Nanobody design against a Massilia pyrimidine/purine nucleoside phosphorylase

The target was pyrimidine/purine nucleoside phosphorylase from Massilia, or possibly one domain of it.

Target sequence: MGNSQFDHVSVTKKANIYFDGKCISHNLVFPDQTRKTLGVIMPGTLTFGTDTPEVMEIVQGKCRARIGPDGEWKTYEGGQQFRVPGQSSFEIEVSEPVHYVCHFSNQ

Starting nanobody, numbered sequentially rather than by an antibody scheme: EVQLVESGGGLVQAGESLRLSCAASGSLFGVLQEGWYRQPPGKQREGVAAISIGGRTLYAESVKGRFAISKANAKNTVYLQMNSLRPEDTAVYYCKVDTVAGDYWGQGTQVTVSS

Modelled complex:
């Protein structure tokens, strides 16, 4: 799938902590100035809204996710990914802690 | 020191809307996340909405579909649009800005929703 690590990136030391800590992430900045987040979602259900399109790469864990409130649930685990349209949302139901990379579109 | 000032609270009837604003009194550097928290009477403060890198948003389950967070970067202002308000939304609402150098909290604004 992908590499187990990123090389030559800047990492913001202070984490993004969502509410009660069910989602924690770090911002990454690559040499070409693209940004990603590297994070963990603990067991539970969260709904994220999107502005630009995203790809959620599941590094490890077990979850199911759906795009939009009427989307079908699909199961994901390590090595899989899903695309979320911009100006949309996804709901993620985590059963085992999910380690993820969020890839943001530049357009 | 930068201060966060909330505005837009008040008394409304169930089903109505309010828009909260949070403005910084100066420039903030290294902003990571902006959000809204609320403290209902007699309860602990809880997260309501957050907006972070890439415009990604997160909402508490109790408000998703009804509330919308947004920001105007040119004005250092974050907003919370609250639609279809319910009596259980009654709380003091606080804005919070997380930066690389520390976190900032507003003073809070009261929102009261009558049935």
């Amino acid at each position: 799938m992908g590499n187990s690590q990123f090389d030559h990136v800047s990492v913001t030391k202070k984490a993004n902590i969502y509410f009660d800590g069910k989602c924690i992430s770090h911002n990454l900045v690559f040499p070409d100035q693209t940004r990603k987040t590297l994070g963990v979602i603990m067991p539970g259900t969260l709904t994220f809204g999107t502005d630009t399109p995203e790809v959620m790469e599941i590094v490890q864990g077990k979850c199911r996710a759906r795009i939009g409130p009427d989307g079908e649930w699909k199961t994901y685990e390590g090595g899989q990914q899903f695309r979320v349209p911009g100006q949309s949302s996804f709901e993620i139901e985590v059963s085992e802690p999910v380690h993820y990379v969020c890839h943001f579109s530049n357009q | 020191e930068v201060q966060l000032v909330e505005s837009g609270g008040g008394l409304v009837q169930a089903g109505e809307s309010l828009r909260l604003s949070c403005a910084a009194s100066g420039s903030l550097f290294g902003v990571l996340q902006e959000g809204w928290y609320r403290q209902p009477p007699g309860k602990q403060r809880e997260g309501v909405a957050a907006i972070s890198i890439g415009g990604r948003t997160l909402y508490a389950e109790s408000v998703k579909g009804r509330f919308a967070i947004s920001k105007a970067n040119a004005k250092n202002t974050v907003y919370l649009q609250m639609n279809s308000l319910r009596p259980e939304d009654t709380a003091v609402y606080y804005c919070k800005v997380d930066t690389v150098a520390g976190d900032y909290w507003g003073q809070g604004t009261q929102v009261t929703v009558s049935s």

All structures and changes in binding described here are computational predictions, not experimental observations.

The first mutant carried Ser52→Arg and Gly55→Ser in the binder's CDR2. Ser52 had hydrogen-bonded to target Tyr18, while Gly55 only grazed target Gly49 and Asp51. Binding was predicted to deteriorate sharply from the starting design, which remained the current lead. No reliable binding pose emerged, so there were no new contacts to read. Arginine may have been too large for the serine's place.

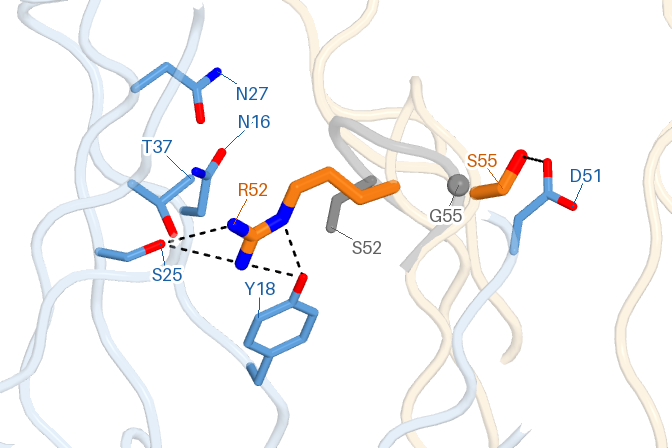
Ser52→Arg and Gly55→Ser near target Asn16, Tyr18, Asn27 and Asp51, with old side chains gray, new ones orange and target residues blue. Here and below, any dashes link polar atoms that lie close in one sampled model; the discussion ignores those that don't recur across predictions.

The next mutant paired Tyr59→Leu in CDR2 with Ala101→Thr in CDR3. Tyr59 had lightly brushed target Phe19 and Thr47, and Ala101 had no lasting contact. The pair made for a better predicted binder and became the current lead. Neither new residue gained a contact, and binder Lys64 stopped packing on target Thr47, so the contacts did not explain the improvement.

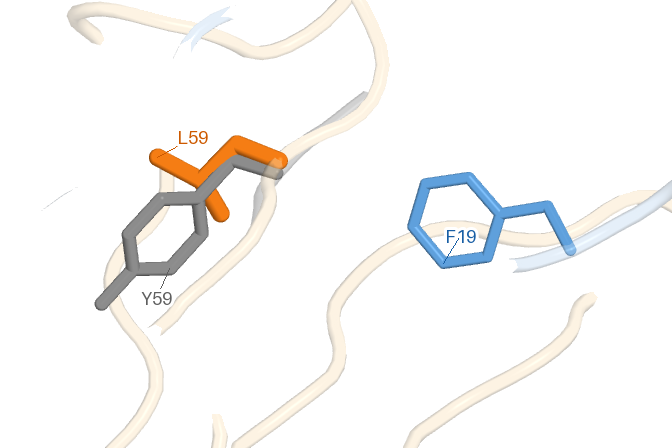
Tyr59→Leu beside target Phe19.

Gln33→Asn in CDR1 came with Arg56→Gln in CDR2. Gln33 had only skimmed target Asn16, Ile17 and Tyr18, whereas Arg56 packed on target Phe48 and Cys102 and formed a salt bridge with target Glu54. Predicted affinity increased, and this mutant became the current lead. Asn33 hydrogen-bonded to target Asn16 and packed on Tyr18, while Gln56 kept Phe48 and hydrogen-bonded to Glu54. Binder Tyr37 and Ala50 gained contacts with target Phe19 and Tyr18, respectively, although binder Ser52 and Ile53 lost contacts. A closer fit around these aromatic rings may have outweighed the lost salt bridge.

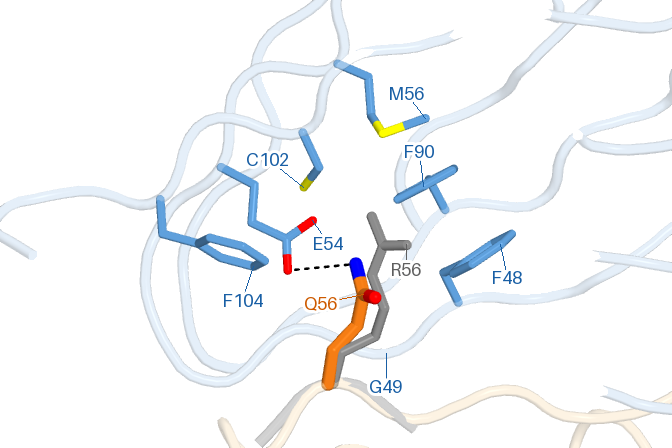
Arg56→Gln among target Phe48, Glu54, Cys102 and Phe104.

Gln56→Glu and Leu59→Phe were tried together. Gln56 had contacted target Phe48 and Glu54, and Leu59 by now made a backbone-to-backbone hydrogen bond with target Thr47. This binder was predicted to roughly match the current lead and was not kept. Glu56 packed on target Phe104 but put a negative charge near Glu54, while Phe59 preserved the backbone bond. New contacts, including one from the binder's Gly102 backbone to target Lys14, perhaps offset the repulsion.

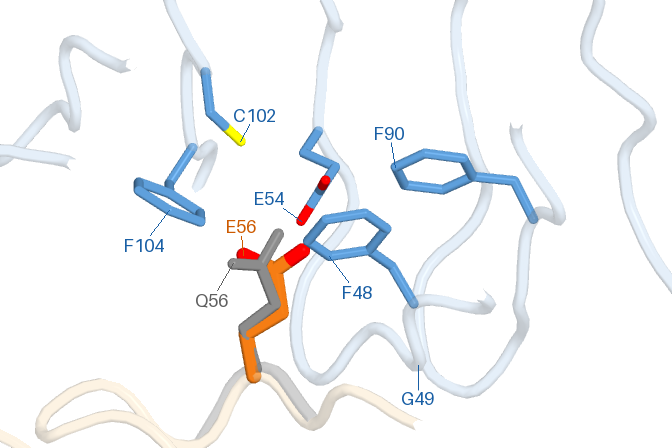
Gln56→Glu near target Phe48, Glu54 and Phe104.

Leu32→His in CDR1 was combined with Gly102→Arg in CDR3. Leu32 had packed on target Lys14, which Gly102 only grazed. Modelled binding fell far below that of the current lead. His32 left Lys14 to pack on target Thr12 and hydrogen-bond to Asn16, and Arg102 gained no firm contact. Losing the leucine's packing or bringing a positive charge near the lysine could each have been costly.

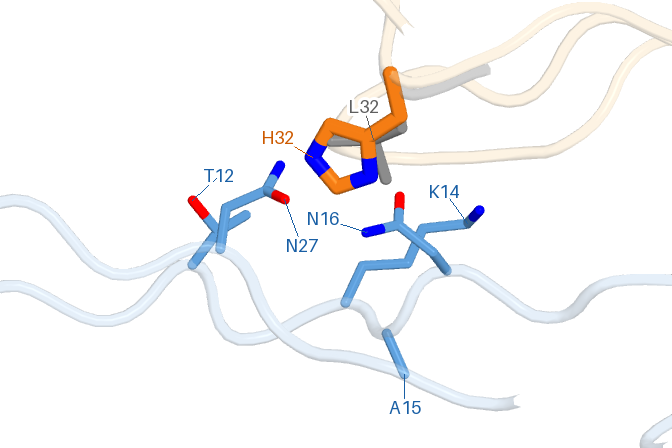
Leu32→His near target Thr12, Lys14 and Asn16.

Leu32→Tyr and Asn33→Val changed adjacent CDR1 residues, the first packed on target Lys14 and the second engaged with target Asn16 and Tyr18. Against the target, they made for a worse predicted binder. Tyr32 packed on target Thr12 and Lys14, and Val33 on Asn16 and Tyr18. Valine has no polar side-chain group, so the lost hydrogen bond to Asn16 was a plausible cost.

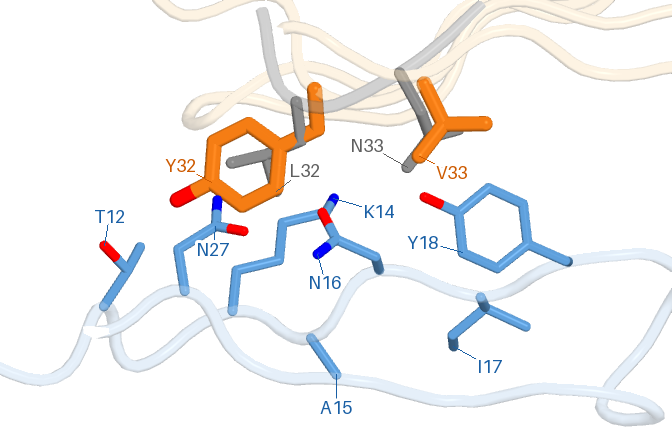
Leu32→Tyr and Asn33→Val near target Thr12, Lys14, Asn16 and Tyr18.

Leu32→Tyr was then paired with Leu59→Lys. The old leucines had packed on target Lys14 and bonded to the target's Thr47 backbone, respectively. Computed affinity decreased greatly relative to the current lead. This time Tyr32 only brushed target Lys14, Asn16 and Asn27, while Lys59 kept the backbone bond and added packing on Thr47. The looser contact at binder position 32 may have mattered, but its effect could not be separated from that of the new lysine.

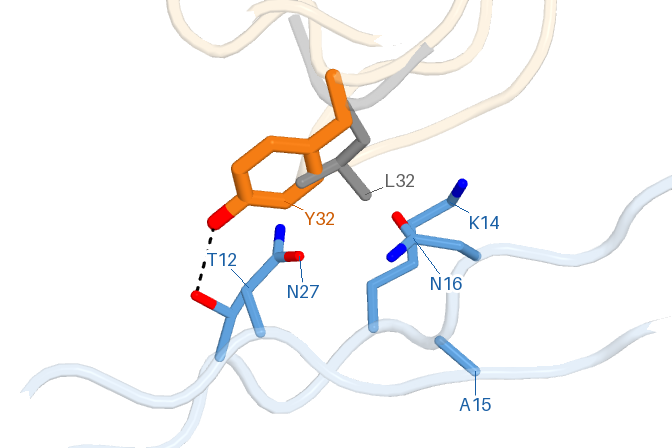
Leu32→Tyr near target Lys14, Asn16 and Asn27.

Leu32→Phe and Leu59→Tyr replaced the same leucines, again those contacting target Lys14 and Thr47. The binder was predicted to underperform the current lead by a wide margin. Phe32 packed on target Lys14 and Asn16, and Tyr59 held the backbone bond. However, binder Asn33 lost its hydrogen bond to Asn16 and binder Tyr37 lost its hold on target Phe19, suggesting that the added bulk disturbed neighboring contacts.

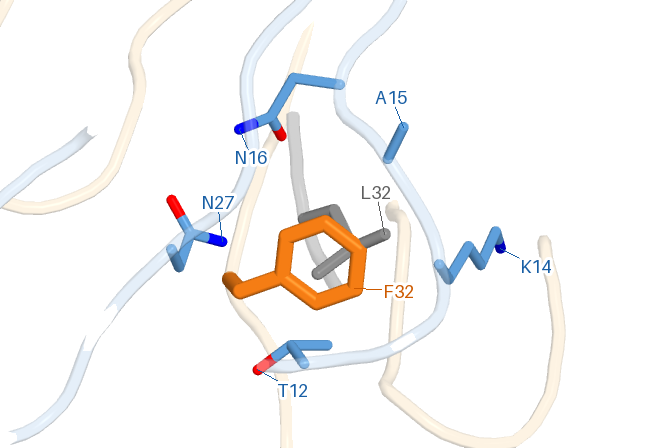
Leu32→Phe beside target Lys14 and Asn16.

Another mutant joined Gln56→Asn to Leu59→Tyr. Gln56 had packed on target Phe48 and hydrogen-bonded to target Glu54, and Leu59 had paired with the target's Thr47 backbone. Binding was predicted to deteriorate versus the current lead. Both hydrogen bonds survived, but Asn56 no longer packed on Phe48. One methylene shorter than glutamine, asparagine may have been unable to serve both partners.

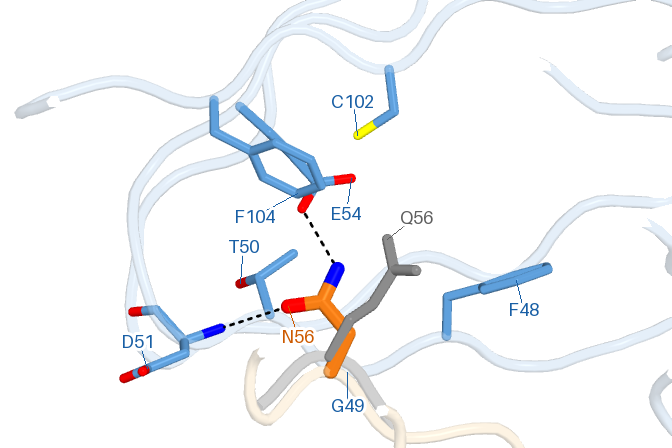
Gln56→Asn near target Phe48 and Glu54.

Leu58→Phe in CDR2 accompanied Asp103→Gly in CDR3. Leu58 had nestled among target Tyr18, Phe19, Cys23 and Phe48, and Asp103 had formed a salt bridge with target Lys14. The result was a much worse predicted binder. Phe58 kept the aromatic neighbors but lost Cys23, and binder Tyr37 came away from Phe19. Gly103 gave up the salt bridge, although binder Asp98 formed one with Lys14 instead. An oversized ring in the hydrophobic patch and the missing aspartate were both plausible causes.

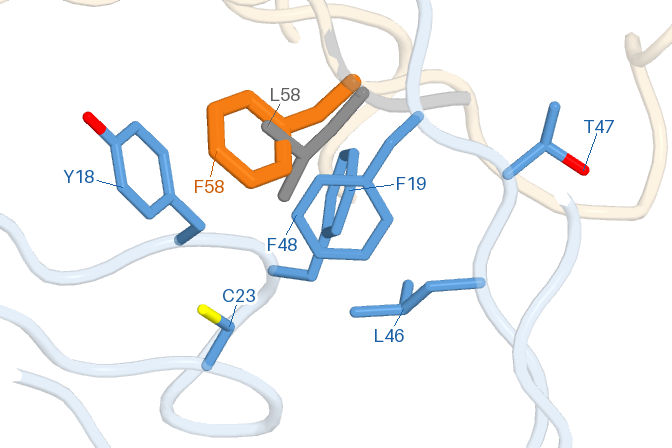
Leu58→Phe among target Tyr18, Phe19, Cys23 and Phe48.

Leu59→Asn and Asp103→Trp changed the residues bonded to the target's Thr47 backbone and Lys14 side chain, respectively. Predicted affinity decreased relative to the current lead. Asn59 kept the backbone bond, Trp103 hardly touched Lys14, and binder Tyr37 lost its contacts with target Phe19. Binder Asp98 again paired with the lysine, but apparently without making up for the losses.

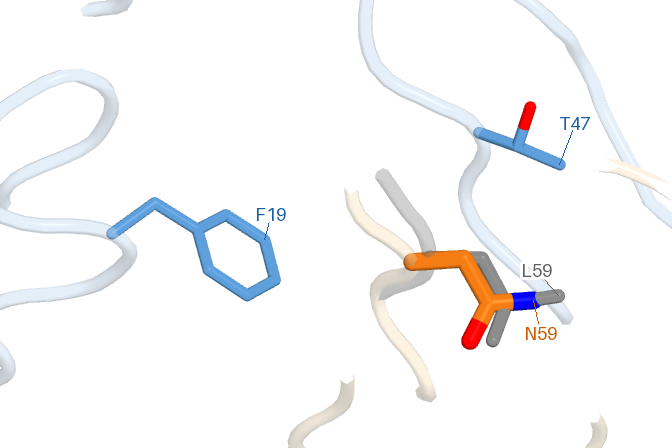
Leu59→Asn near target Phe19 and Thr47.

Gly55→Ser returned alongside Asp103→Gln. Gly55 had lain at the fringe of target Gly49 and Asp51, and Asp103 had supplied the salt bridge to target Lys14. This binder was expected to underperform the current lead. Ser55 packed on Asp51, while neutral Gln103 made only glancing contact with Lys14, which again turned to binder Asp98. Position 103 may have needed its charge, though losing glycine's backbone freedom at position 55 could also have hurt.

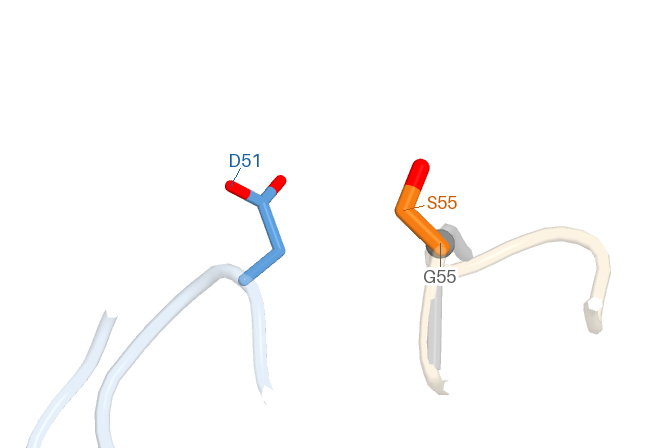
Gly55→Ser beside target Asp51.

Leu32→Trp was tested with Ser52→Lys. Leu32 had rested on target Lys14, and Ser52 in the current lead only grazed target Tyr18. Modelled binding deteriorated steeply. Trp32 left Lys14 for target Asn27, while Lys52 packed on target Tyr18 and Phe48 and hydrogen-bonded to target Tyr100. As with arginine earlier, a long, positive side chain at position 52 may have been hard to bury, whatever contacts it added, and the tryptophan may have compounded the problem.

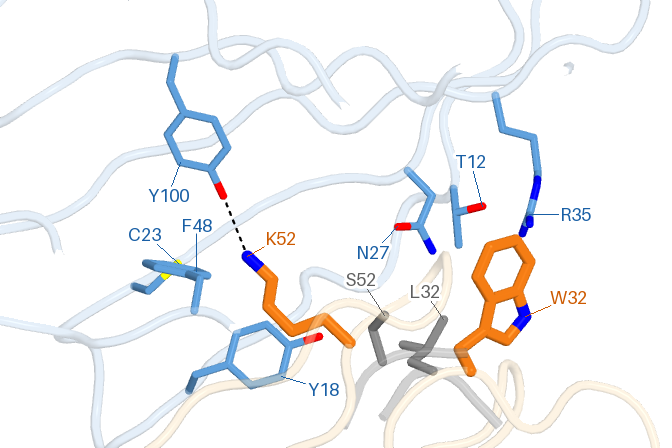
Leu32→Trp and Ser52→Lys near target Tyr18, Asn27, Phe48 and Tyr100.

Ile53→Glu and Leu58→Ile both lay in CDR2. Ile53 had been only marginally in touch with target Asn27 and Arg35, whereas Leu58 packed on target Tyr18, Phe19, Cys23 and Phe48. They made for a better predicted binder, which became the current lead. Ile58 kept the aromatic contacts and exchanged Cys23 for target Leu46, and the binder's Gly102 backbone gained a hydrogen bond to target Lys14. Glu53 merely brushed Asn27, with no salt bridge to Arg35. Isoleucine's shape may have suited the patch better, but neither replacement was tested alone.

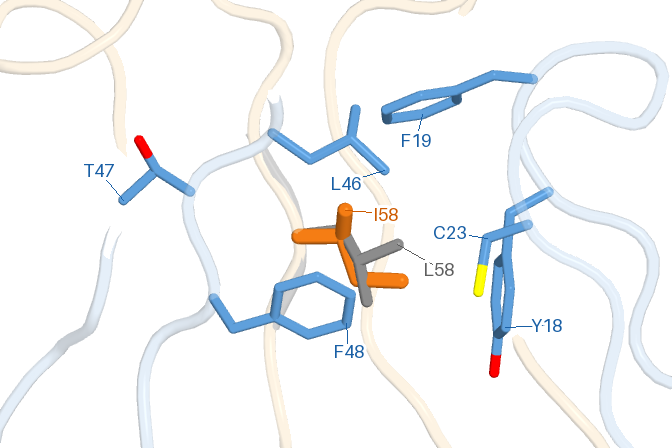
Leu58→Ile among target Tyr18, Phe19, Leu46 and Phe48.

Leu32→Arg and Asn33→Leu altered the CDR1 pair that had contacted target Lys14, Asn16 and Tyr18. Computed affinity dropped far below that of the current lead. The binder shifted position, and neither new residue held a steady contact. Even CDR2 suffered, with Gln56 leaving target Phe48 and Thr57 losing a hydrogen bond to target Gly49. Repulsion between the arginine and Lys14, together with the loss of the asparagine's bond, may have dislodged the loop.

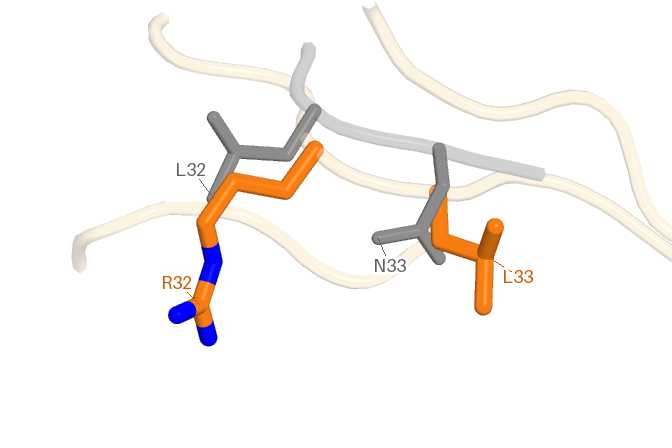
Leu32→Arg and Asn33→Leu, with the earlier binder laid onto the new pose and no target residue near enough to draw.

Gly54→Ser and Leu59→Gln were next introduced in CDR2. Binder Gly54 had skirted target Arg35 and Asp51, and Leu59 had bonded to the target's Thr47 backbone. The mutant was predicted to fall well short of the current lead. Ser54 packed on target Phe104 and Gln59 retained the backbone bond, so the contacts offered no explanation for the large loss.

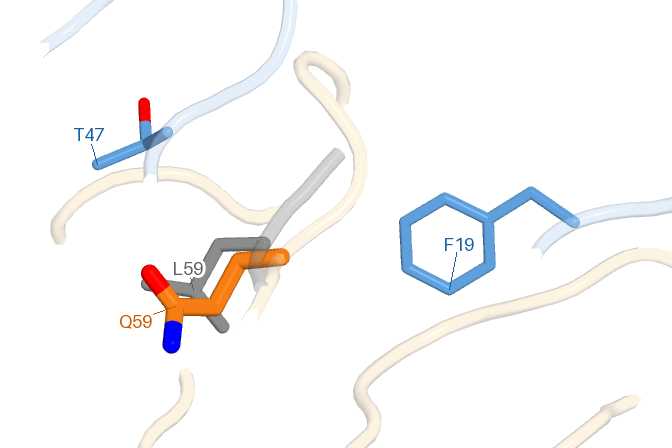
Leu59→Gln near target Phe19 and Thr47.

Asn33→Leu was combined with Asp103→Leu. Asn33 had hydrogen-bonded to target Asn16 and packed on Tyr18, and Asp103 had paired with target Lys14. Binding was predicted to deteriorate severely, and the binder could not be placed on the target with confidence. Removing polar anchors from both CDR1 and CDR3 probably left too little to fix its position along this stretch of the target.

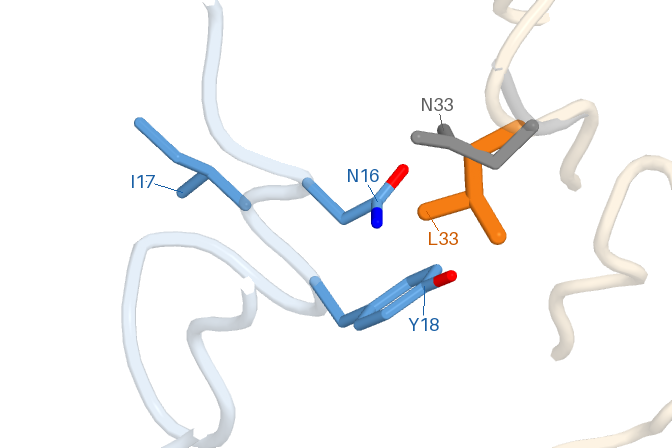
Asn33→Leu near target Asn16, Ile17 and Tyr18, with the mutant laid onto the earlier design's pose.

Gly54→Leu was paired with Leu59→Tyr. The glycine had only light contact with target Arg35 and Asp51, and the leucine held the backbone bond to target Thr47. Predicted binding was essentially unchanged, and the current lead stayed. Leu54 packed on target Arg35 and Phe104, binder Glu53 gained a hydrogen bond to target Asn27, and Tyr59 kept the backbone bond. Position 54 evidently had room for a side chain, whose packing may have balanced a cost from the tyrosine.

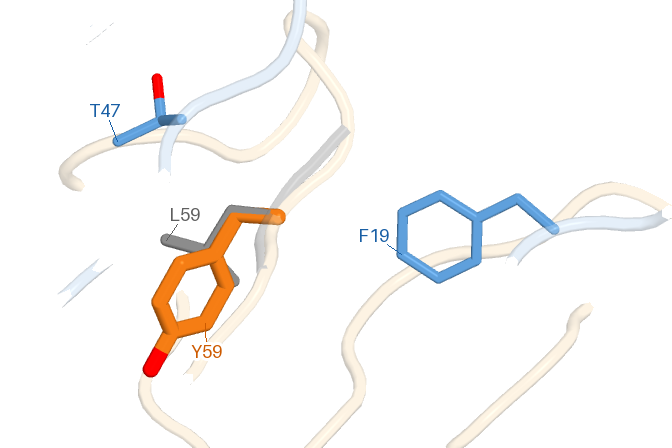
Leu59→Tyr near target Phe19 and Thr47.

Leu32→Ile in CDR1 came with Asp98→Asn in CDR3. Leu32 had packed on target Lys14, while Asp98 lay loosely against target Lys14 and Ile17. Modelled affinity decreased greatly relative to the current lead. Ile32 still packed on Lys14, and Asn98 had no steady contact. These small changes did not account for the loss, although removing a negative charge near the lysine or altering the loop's shape might have contributed.

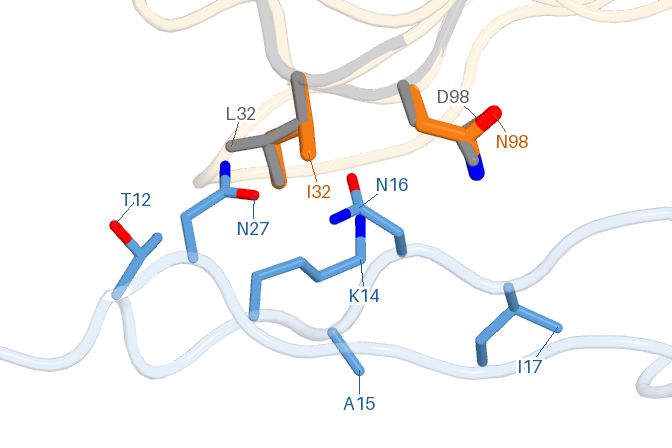
Leu32→Ile and Asp98→Asn near target Lys14, Asn16 and Ile17.

The best design overall carried Gln33→Asn, Ile53→Glu, Arg56→Gln, Leu58→Ile, Tyr59→Leu and Ala101→Thr. It was predicted to bind far better than the starting nanobody, with a confidently modelled interface.

Final sequence: EVQLVESGGGLVQAGESLRLSCAASGSLFGVLNEGWYRQPPGKQREGVAAISEGGQTILAESVKGRFAISKANAKNTVYLQMNSLRPEDTAVYYCKVDTVTGDYWGQGTQVTVSS

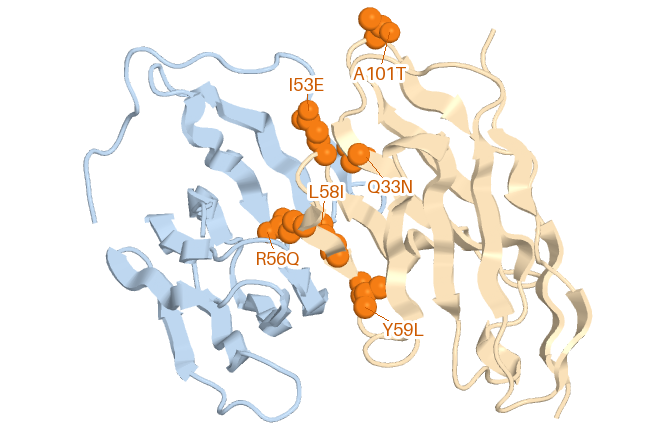
The whole final complex, with the target pale blue, the binder pale orange and side chains that differ from the start as orange spheres.

Because replacements always came in pairs, the preferences at individual positions remain inferences. The predictions favored a medium-sized aliphatic residue at binder position 58, best of all isoleucine, against target Tyr18, Phe19, Leu46 and Phe48. Binder Ala50 and Tyr37 extended that packing, and binder Arg45 added a salt bridge to target Asp20. Alongside, binder Thr57 and Leu59 paired backbones with target Gly49 and Thr47. The bond at position 59 survived every replacement of the leucine, but the designs that held level had aromatic residues there, and those with Lys, Asn or Gln fell behind. Glutamine suited position 56, reaching both target Phe48 and Glu54.

Around target Lys14 and Asn16, the predictions favored leucine at binder position 32, asparagine at 33 and aspartate at 103, with Asp98 retained nearby and the backbones of Thr99 and Gly102 hydrogen-bonding to the lysine. Every mutant that replaced Leu32, Asn33 or Asp103 was predicted to bind less well. The models also argued against long, positive side chains at position 52, serine at 55, an aromatic ring at 58 and added positive charge near target Lys14.